# Minibinder design review: a Piscirickettsiaceae ModE family regulator

The target is a ModE family transcriptional regulator from Piscirickettsiaceae.

Target sequence: MTLLADKTAALGASQAAELAEQDKIPGGAYSDWLHARLWIKGKNRSFIGIGRVELLENIARYGSMNQAAKEMGMSYKKAWKLVDELNEIYEQPLVAKAQGGKSGGGSVLTPKGEALVALFRQLEQGLSDHLQQASQQIEAFNQQ

Starting binder: SIEEIMDIIAFFVIDLFADLLGSKVKSISREKIGDKIRFIVELTKNENNLLRQTIIPTKNGVEIELEFELVQ

Backbone model:
């Protein structure tokens, strides 16, 4: 099975891919008139937006994919599938089983998984800071 | 004009991403598509990583879509 078979699913499931990207909400922290969305495109068709980044972060926070899924209101099965897709696309695992998992759901981020989350949040924070400054400057200009 | 503001914002974002990635801008391609402006930015470090930026005018302002492509 290839990623080209997933391309056909992605076209019919544009809404599914956009649902993952719909977790990216334009920031109200900027202003009412300035919004931004950020994705990191992996190899082929994959996208990592805020939704999958939050899943990875919750896995790291709770040490458990089951708990991370519960926190995000998705089934464990769906969370596992999303992580499995990410692991296949990036040639290295982003999530690994923790040794001695307490409930059989022990999970940790690999160094690559941590680096990807850190990269996304670094870019997101930089973008947010710059757009917030731009919004403040424009608002000040409009009030003169 | 709104287009001038869209360009200013776009170049701020391009410079930000180049700095954060420890890279420099190799080329910028600008294309107006209807009311949208799309920039395709090639970075020198990390062998052709691409930043695609679409600036979209909206009723009340501007929306920015950013896609950073990691090229291995």
């Amino acid at each position: 099975m290839t990623l080209l078979a997933d391309k056909t699913a992605a076209l019919g499931a544009s809404q599914a891919a956009e649902l993952a990207e719909q977790d990216k909400i334009p920031g109200g922290a900027y202003s009412d008139w300035l919004h931004a969305r950020l994705w990191i495109k992996g190899k082929n068709r994959s996208f990592i937006g805020i939704g999958r980044v939050e899943l990875l972060e919750n896995i790291a926070r709770y040490g458990s994919m089951n708990q991370a899924a519960k926190e995000m209101g998705m089934s464990y099965k769906k969370a596992w599938k999303l992580v499995d897709e990410l692991n296949e696309i990036y040639e290295q695992p982003l999530v690994a089983k923790a040794q001695g998992g307490k409930s059989g759901g022990g999970s940790v981020l690999t160094p690559k998984g941590e680096a990807l989350v850190a990269l996304f949040r670094q870019l997101e924070q930089g973008l947010s800071d710059h757009l917030q400054q731009a919004s403040q400057q424009i608002e000040a200009f409009n009030q003169q | 004009s709104i287009e001038e503001i869209m360009d200013i914002i776009a170049f701020f974002v391009i410079d930000l991403f180049a700095d954060l990635l420890g890279s420099k801008v190799k080329s910028i391609s600008r294309e107006k598509i209807g009311d949208k402006i799309r920039f395709i930015v090639e970075l020198t470090k990390n062998e052709n990583n691409l930043l695609r930026q679409t600036i979209i005018p909206t009723k009340n302002g501007v929306e920015i879509e950013l896609e950073f492509e990691l090229v291995q």

All structures and outcomes here are computed predictions, not measurements, and real binding may differ.

## I64L and F68G

The I64L and F68G mutant scores below the starting binder, which remains the working design. Both positions lie on the binder's fourth strand, which pairs with a target strand. Ile64 rests against the target's Leu34, Ala36 and Leu131, while Phe68 makes backbone hydrogen bonds to its Trp39 and Lys41. The mutant cannot be placed reliably, perhaps because flexible glycine loosens the strand.

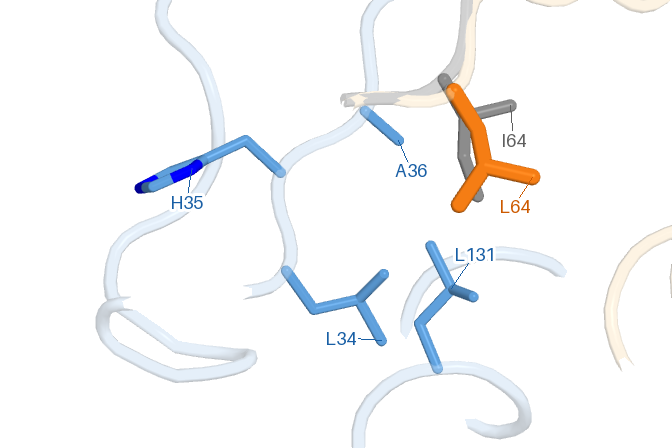
I64L overlaid on the earlier pose, with the old side chain gray, the new one orange, and target Leu34, His35, Ala36 and Leu131 blue. The close-ups each come from a single predicted structure, whose polar contacts are dashed; some don't hold up in repeat predictions, and the text doesn't count them.

## V62D and E69R

With V62D and E69R, the binder scores below the working design. Val62 ordinarily touches target Trp33 and Leu34, and Glu69 lies against target Lys41. No dependable pose emerges. A charge beside hydrophobic residues and an arginine beside a lysine are both plausible costs.

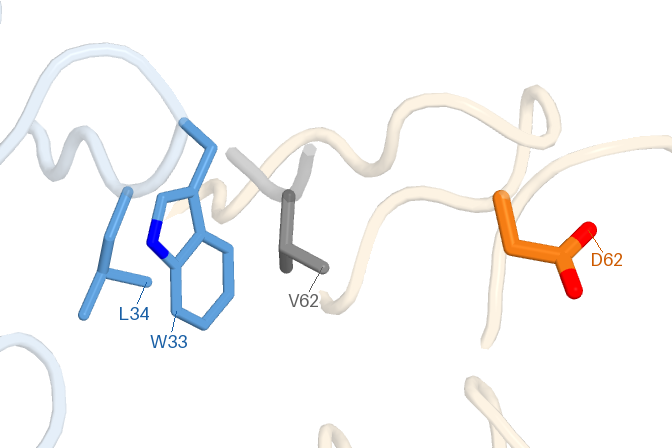
V62D overlaid on the earlier pose, beside target Trp33 and Leu34.

## E63Y and F68E

Combining E63Y with F68E also scores below the working design. Tyrosine cannot keep Glu63's salt bridge to target Arg37, and glutamate puts a charge into a hydrophobic position on the pairing strand. The mutant's placement is uncertain, so its new contacts are unknown.

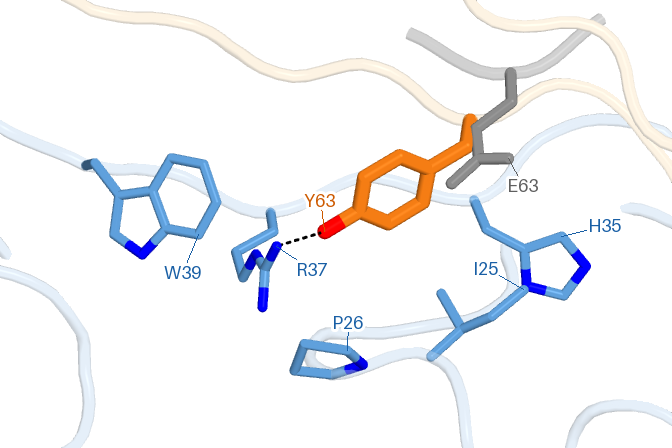
E63Y with target Ile25, Pro26, His35, Arg37 and Trp39.

## L16R and F68K

L16R and F68K together score below the working design. Leu16, on the binder's first helix, lies across Gly126, Leu127 and His130 of a target helix. Both swaps trade hydrophobic surface for positive charge, which may be why no convincing complex is predicted.

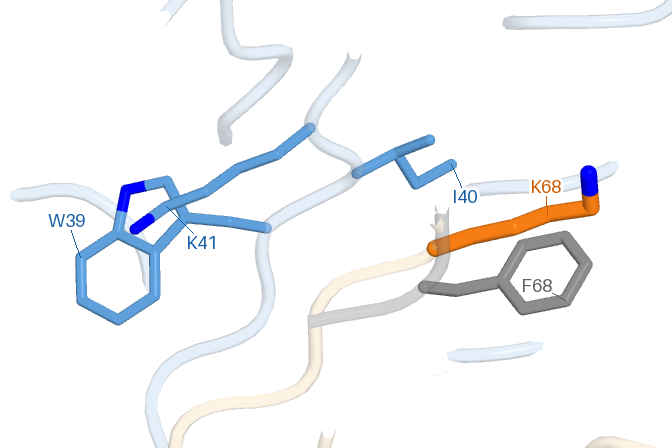
F68K beside target Trp39, Ile40 and Lys41.

## E65Y and L66E

The mutant carrying E65Y and L66E scores below the working design. It gives up Glu65's salt bridge to target Arg37 and puts a carboxylate where Leu66 meets target Leu38 and Leu127. Burying that charge would probably be costly, though the pose is too uncertain to show it.

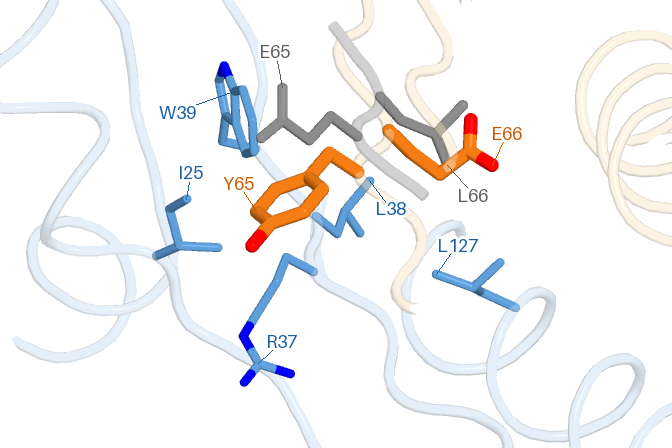
L66E and E65Y with target Ile25, Arg37, Leu38, Trp39 and Leu127.

## F17W and I64K

Swapping in F17W and I64K puts the score below the working design's. The binder's Phe17 sits against target Leu38 and Leu123, and its Ile64 occupies a similarly hydrophobic patch. Tryptophan may be too bulky and lysine too polar, but there is no trustworthy pose to check.

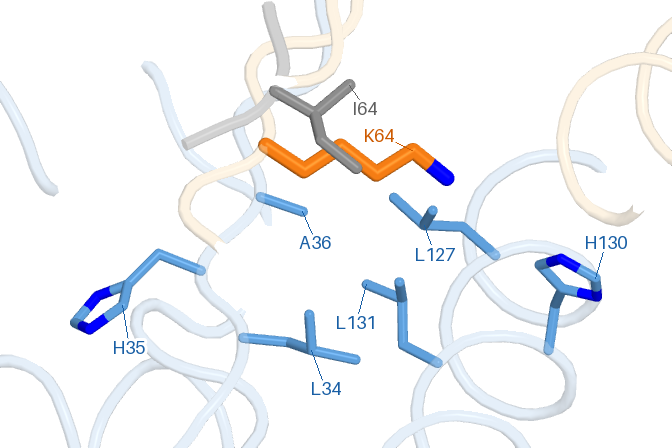
I64K among target Leu34, His35, Ala36, Leu127, His130 and Leu131.

## E65A and L66A

The double alanine mutant, E65A and L66A, scores below the working design. A methyl group can neither reproduce Glu65's salt bridge nor fill Leu66's space beside target Leu38 and Leu127. The docking is unresolved, suggesting that backbone pairing needs side-chain support.

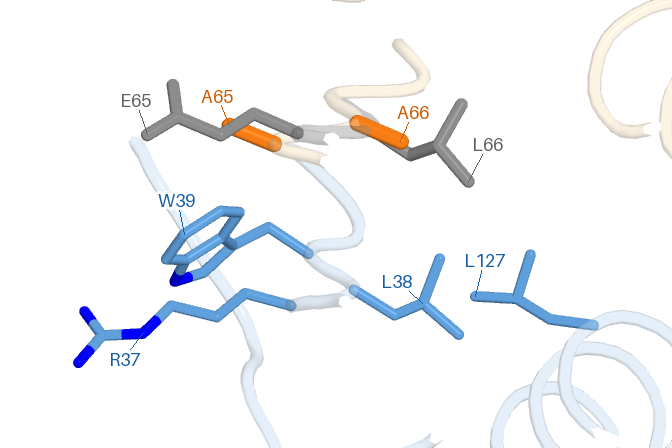
L66A and E65A beside target Arg37, Leu38, Trp39 and Leu127.

## R52H and E63K

R52H with E63K scores about level with the working design, and neither swap is kept. The first removes a positive charge from the binder's third strand near target Lys41, while the second turns a salt-bridge partner of target Arg37 into a like charge. The effects might cancel, but without a reliable pose that is conjecture.

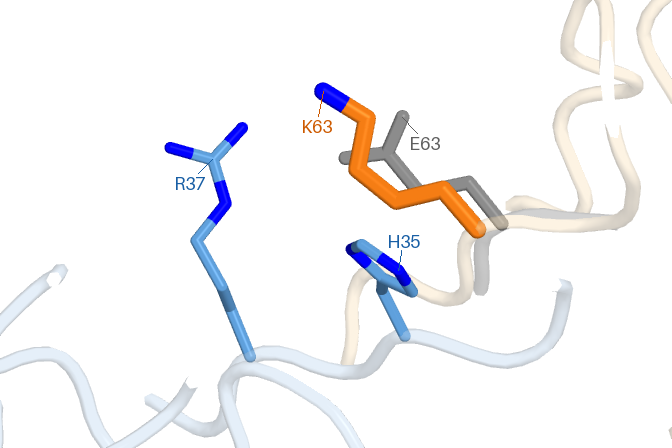
E63K near target His35 and Arg37.

## F12G and L20F

The F12G and L20F mutant scores far above the working design and replaces it. On the binder helix, Leu20 touched target Gln122 and Leu123. In a shifted pose, the larger Phe20 reaches a hydrophobic cluster of target Ile48, Leu116, Leu119, Phe120 and Leu123. Phe12 had no consistent contact, and Gly12 only grazes target His130.

Elsewhere, binder Ile2, Ile5 and Ile9 gain contacts with target Phe141, Gln137 and His130, respectively, while binder Phe17 leaves target Leu38. The new aromatic packing may drive the gain, or removing bulk at position 12 may let the helix settle; the two cannot be separated here.

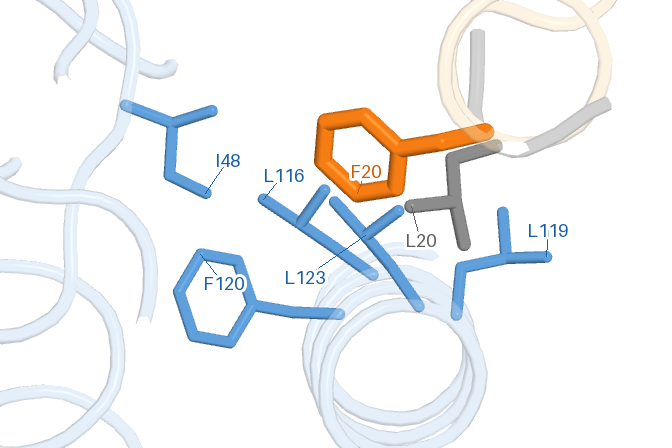
L20F with target Ile48, Leu116, Leu119, Phe120 and Leu123, the old binder overlaid on the new pose.

## G61R and F68L

Adding G61R and F68L lifts the score above the working design's, and both swaps carry forward. Gly61, in the loop before the binder's pairing strand, only brushed the target. Arg61 lies against target Trp33 and His35 and hydrogen-bonds to the latter, plausibly securing that end of the strand. Leu68 gives up Phe68's packing against target Ile40 but bonds through its backbone to target Trp39 as well as Lys41.

The pose shifts again. Binder Phe20 now rests on target Gln122 and Leu123, Leu21 reaches target Leu119, and Phe17 regains target Leu38. Either swap could be responsible for the gain.

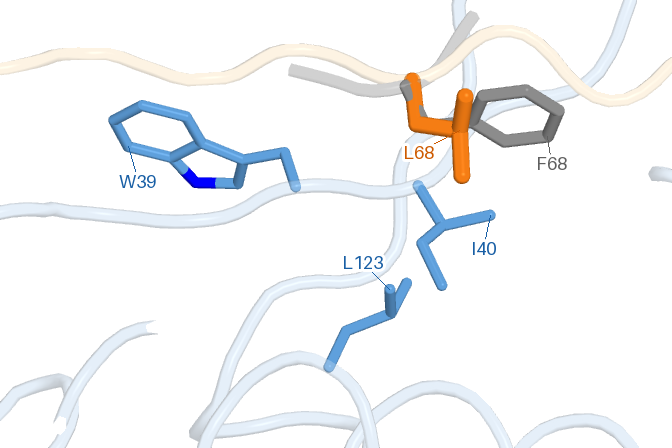
F68L with target Trp39, Ile40 and Leu123, the old binder overlaid on the new pose.

## F17V and Q72V

F17V paired with Q72V scores far below the new working design. Where Phe17 covered target Leu38 and Leu123, valine hardly reaches the latter, probably leaving a gap. At the binder's terminus, Val72 exchanges a backbone hydrogen bond to target Lys112 for contact with target Tyr90.

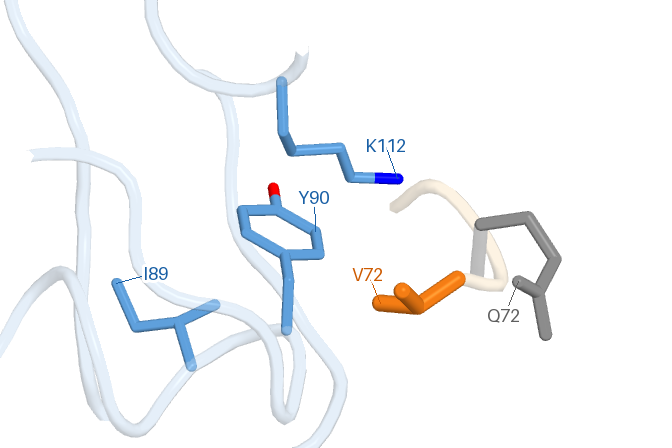
Q72V near target Ile89, Tyr90 and Lys112.

## L66N and E69I

The score falls far below the working design's with L66N and E69I. Binder Asn66 keeps the strand pairing and adds a hydrogen bond to the backbone of target Arg37, but loses the packing against target Leu38 and Leu127. Binder position 69 makes only glancing contact either way, so the lost hydrophobic packing is the likelier cause.

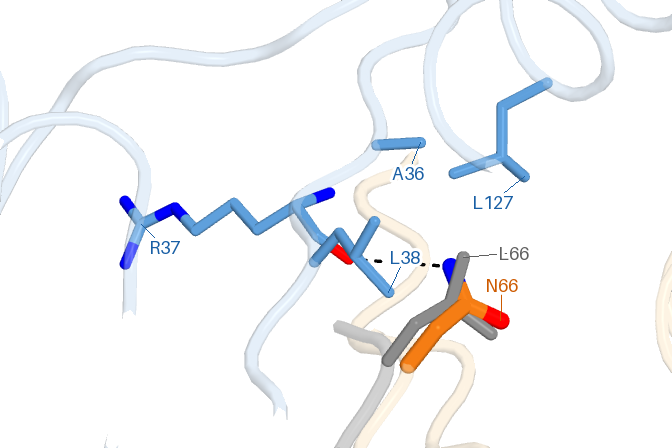
L66N with target Ala36, Arg37, Leu38 and Leu127.

## I9L and L70K

Together, I9L and L70K score far below the working design. On the binder helix, Leu9 keeps target Ala134 and adds target Leu34 and Leu131. Lys70, however, loses both Leu70's packing against target Ile40 and its backbone bond to target Lys41, and the pose moves. Releasing this end of the strand may outweigh the added contacts.

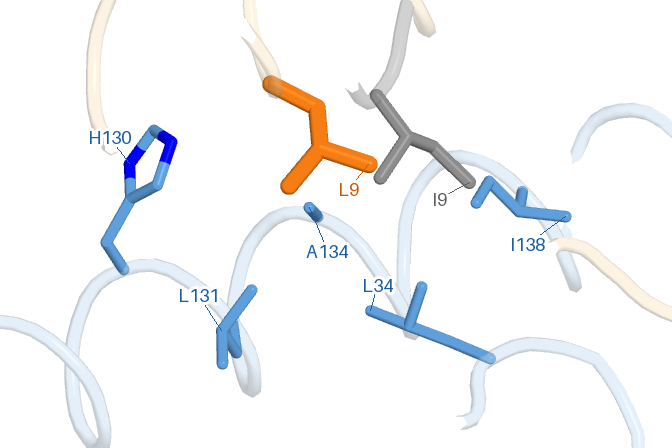
I9L among target Leu34, His130, Leu131, Ala134 and Ile138.

## V13W and Q72M

The V13W and Q72M mutant scores far below the working design. Val13 touched target Leu127, and tryptophan extends to target Gly126 and His130. Meanwhile, binder Leu16 loses target Gly126 and Leu127, and binder Phe17 loses target Leu38, suggesting that the large ring crowds its neighbours. Met72 also trades the bond to target Lys112 for contact with target Tyr90.

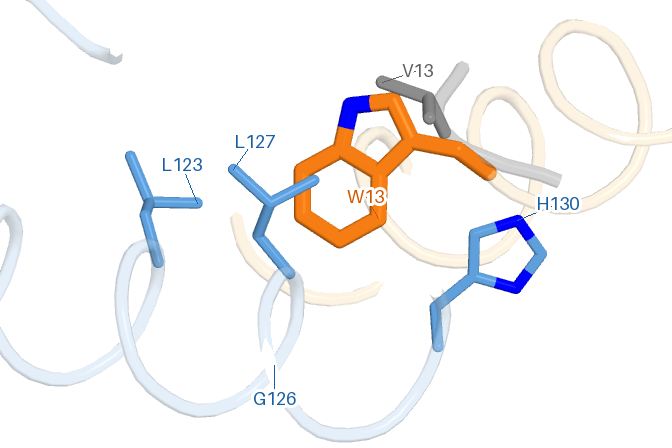
V13W against target Leu123, Gly126, Leu127 and His130.

## L66I and E67Y

With L66I and E67Y, the binder scores far below the working design. Ile66 keeps leucine's partners, whereas Tyr67 replaces a salt bridge to target Lys41 with packing against target Trp39 and Phe47. Binder Leu21 and Ile64 also lose target Leu119 and Leu131, respectively. The missing charge pair or isoleucine's different branching could matter, but the contacts do not settle which.

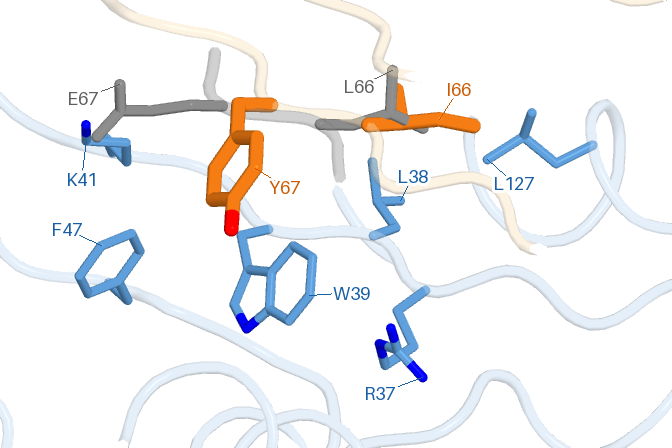
L66I and E67Y with target Arg37, Leu38, Trp39, Lys41, Phe47 and Leu127.

## F17R and I64T

F17R and I64T leave the score far below the working design's. Arginine brings a charge to where Phe17 met target Leu38 and Leu123, and threonine brings a hydroxyl to where Ile64 met target Ala36 and Leu131. No credible pose results, consistent with these patches preferring nonpolar partners.

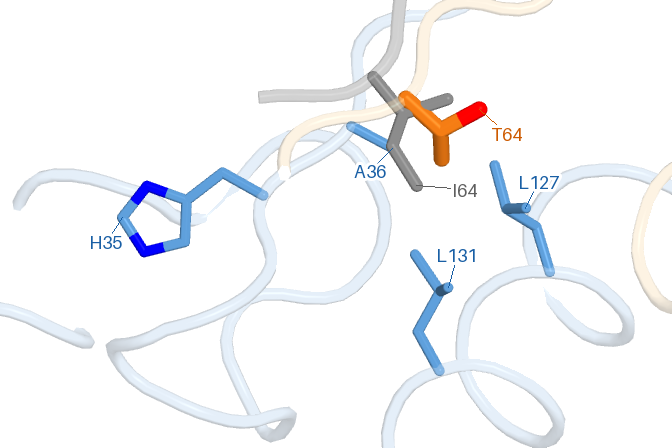
I64T overlaid on the earlier pose, beside target His35, Ala36, Leu127 and Leu131.

## The final design and what the target wants

The best design carries F12G, L20F, G61R and F68L. It scores far above the start, and its interface is predicted with confidence.

Final binder: SIEEIMDIIAFGVIDLFADFLGSKVKSISREKIGDKIRFIVELTKNENNLLRQTIIPTKNRVEIELELELVQ

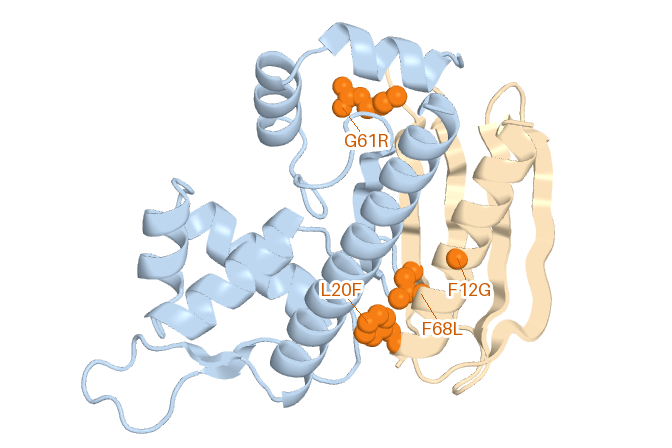
The final complex, with the target pale blue, the binder pale orange and side chains that differ from the start as orange spheres.

The predictions favor a binder strand that pairs with the target's backbone from Trp33 to Lys41, supported by hydrophobic side chains at binder Val62, Ile64, Leu66 and Leu70, with leucine accepted at 68. Polar groups fit where they have partners, as with binder Arg61 at target His35 and binder Glu67 at target Lys41.

They also favor a nonpolar helix face along the target's Leu119 to Ile138. On the binder, that means compact Val13, aromatic Phe17 and Phe20, and aliphatic Ile5, Ile9, Leu16 and Leu21, accompanied by glycine at 12.

Because every swap comes paired with another, preferences at single positions remain inferences. The pattern argues against charges at binder positions 16, 17, 62, 64, 66, 68 and 70, against shrinking Phe17 or Leu66, and against a bulky ring at 13. Even the mutants with conservative swaps at 9, 64 and 66 score lower, and so do several that add contacts while giving up established ones.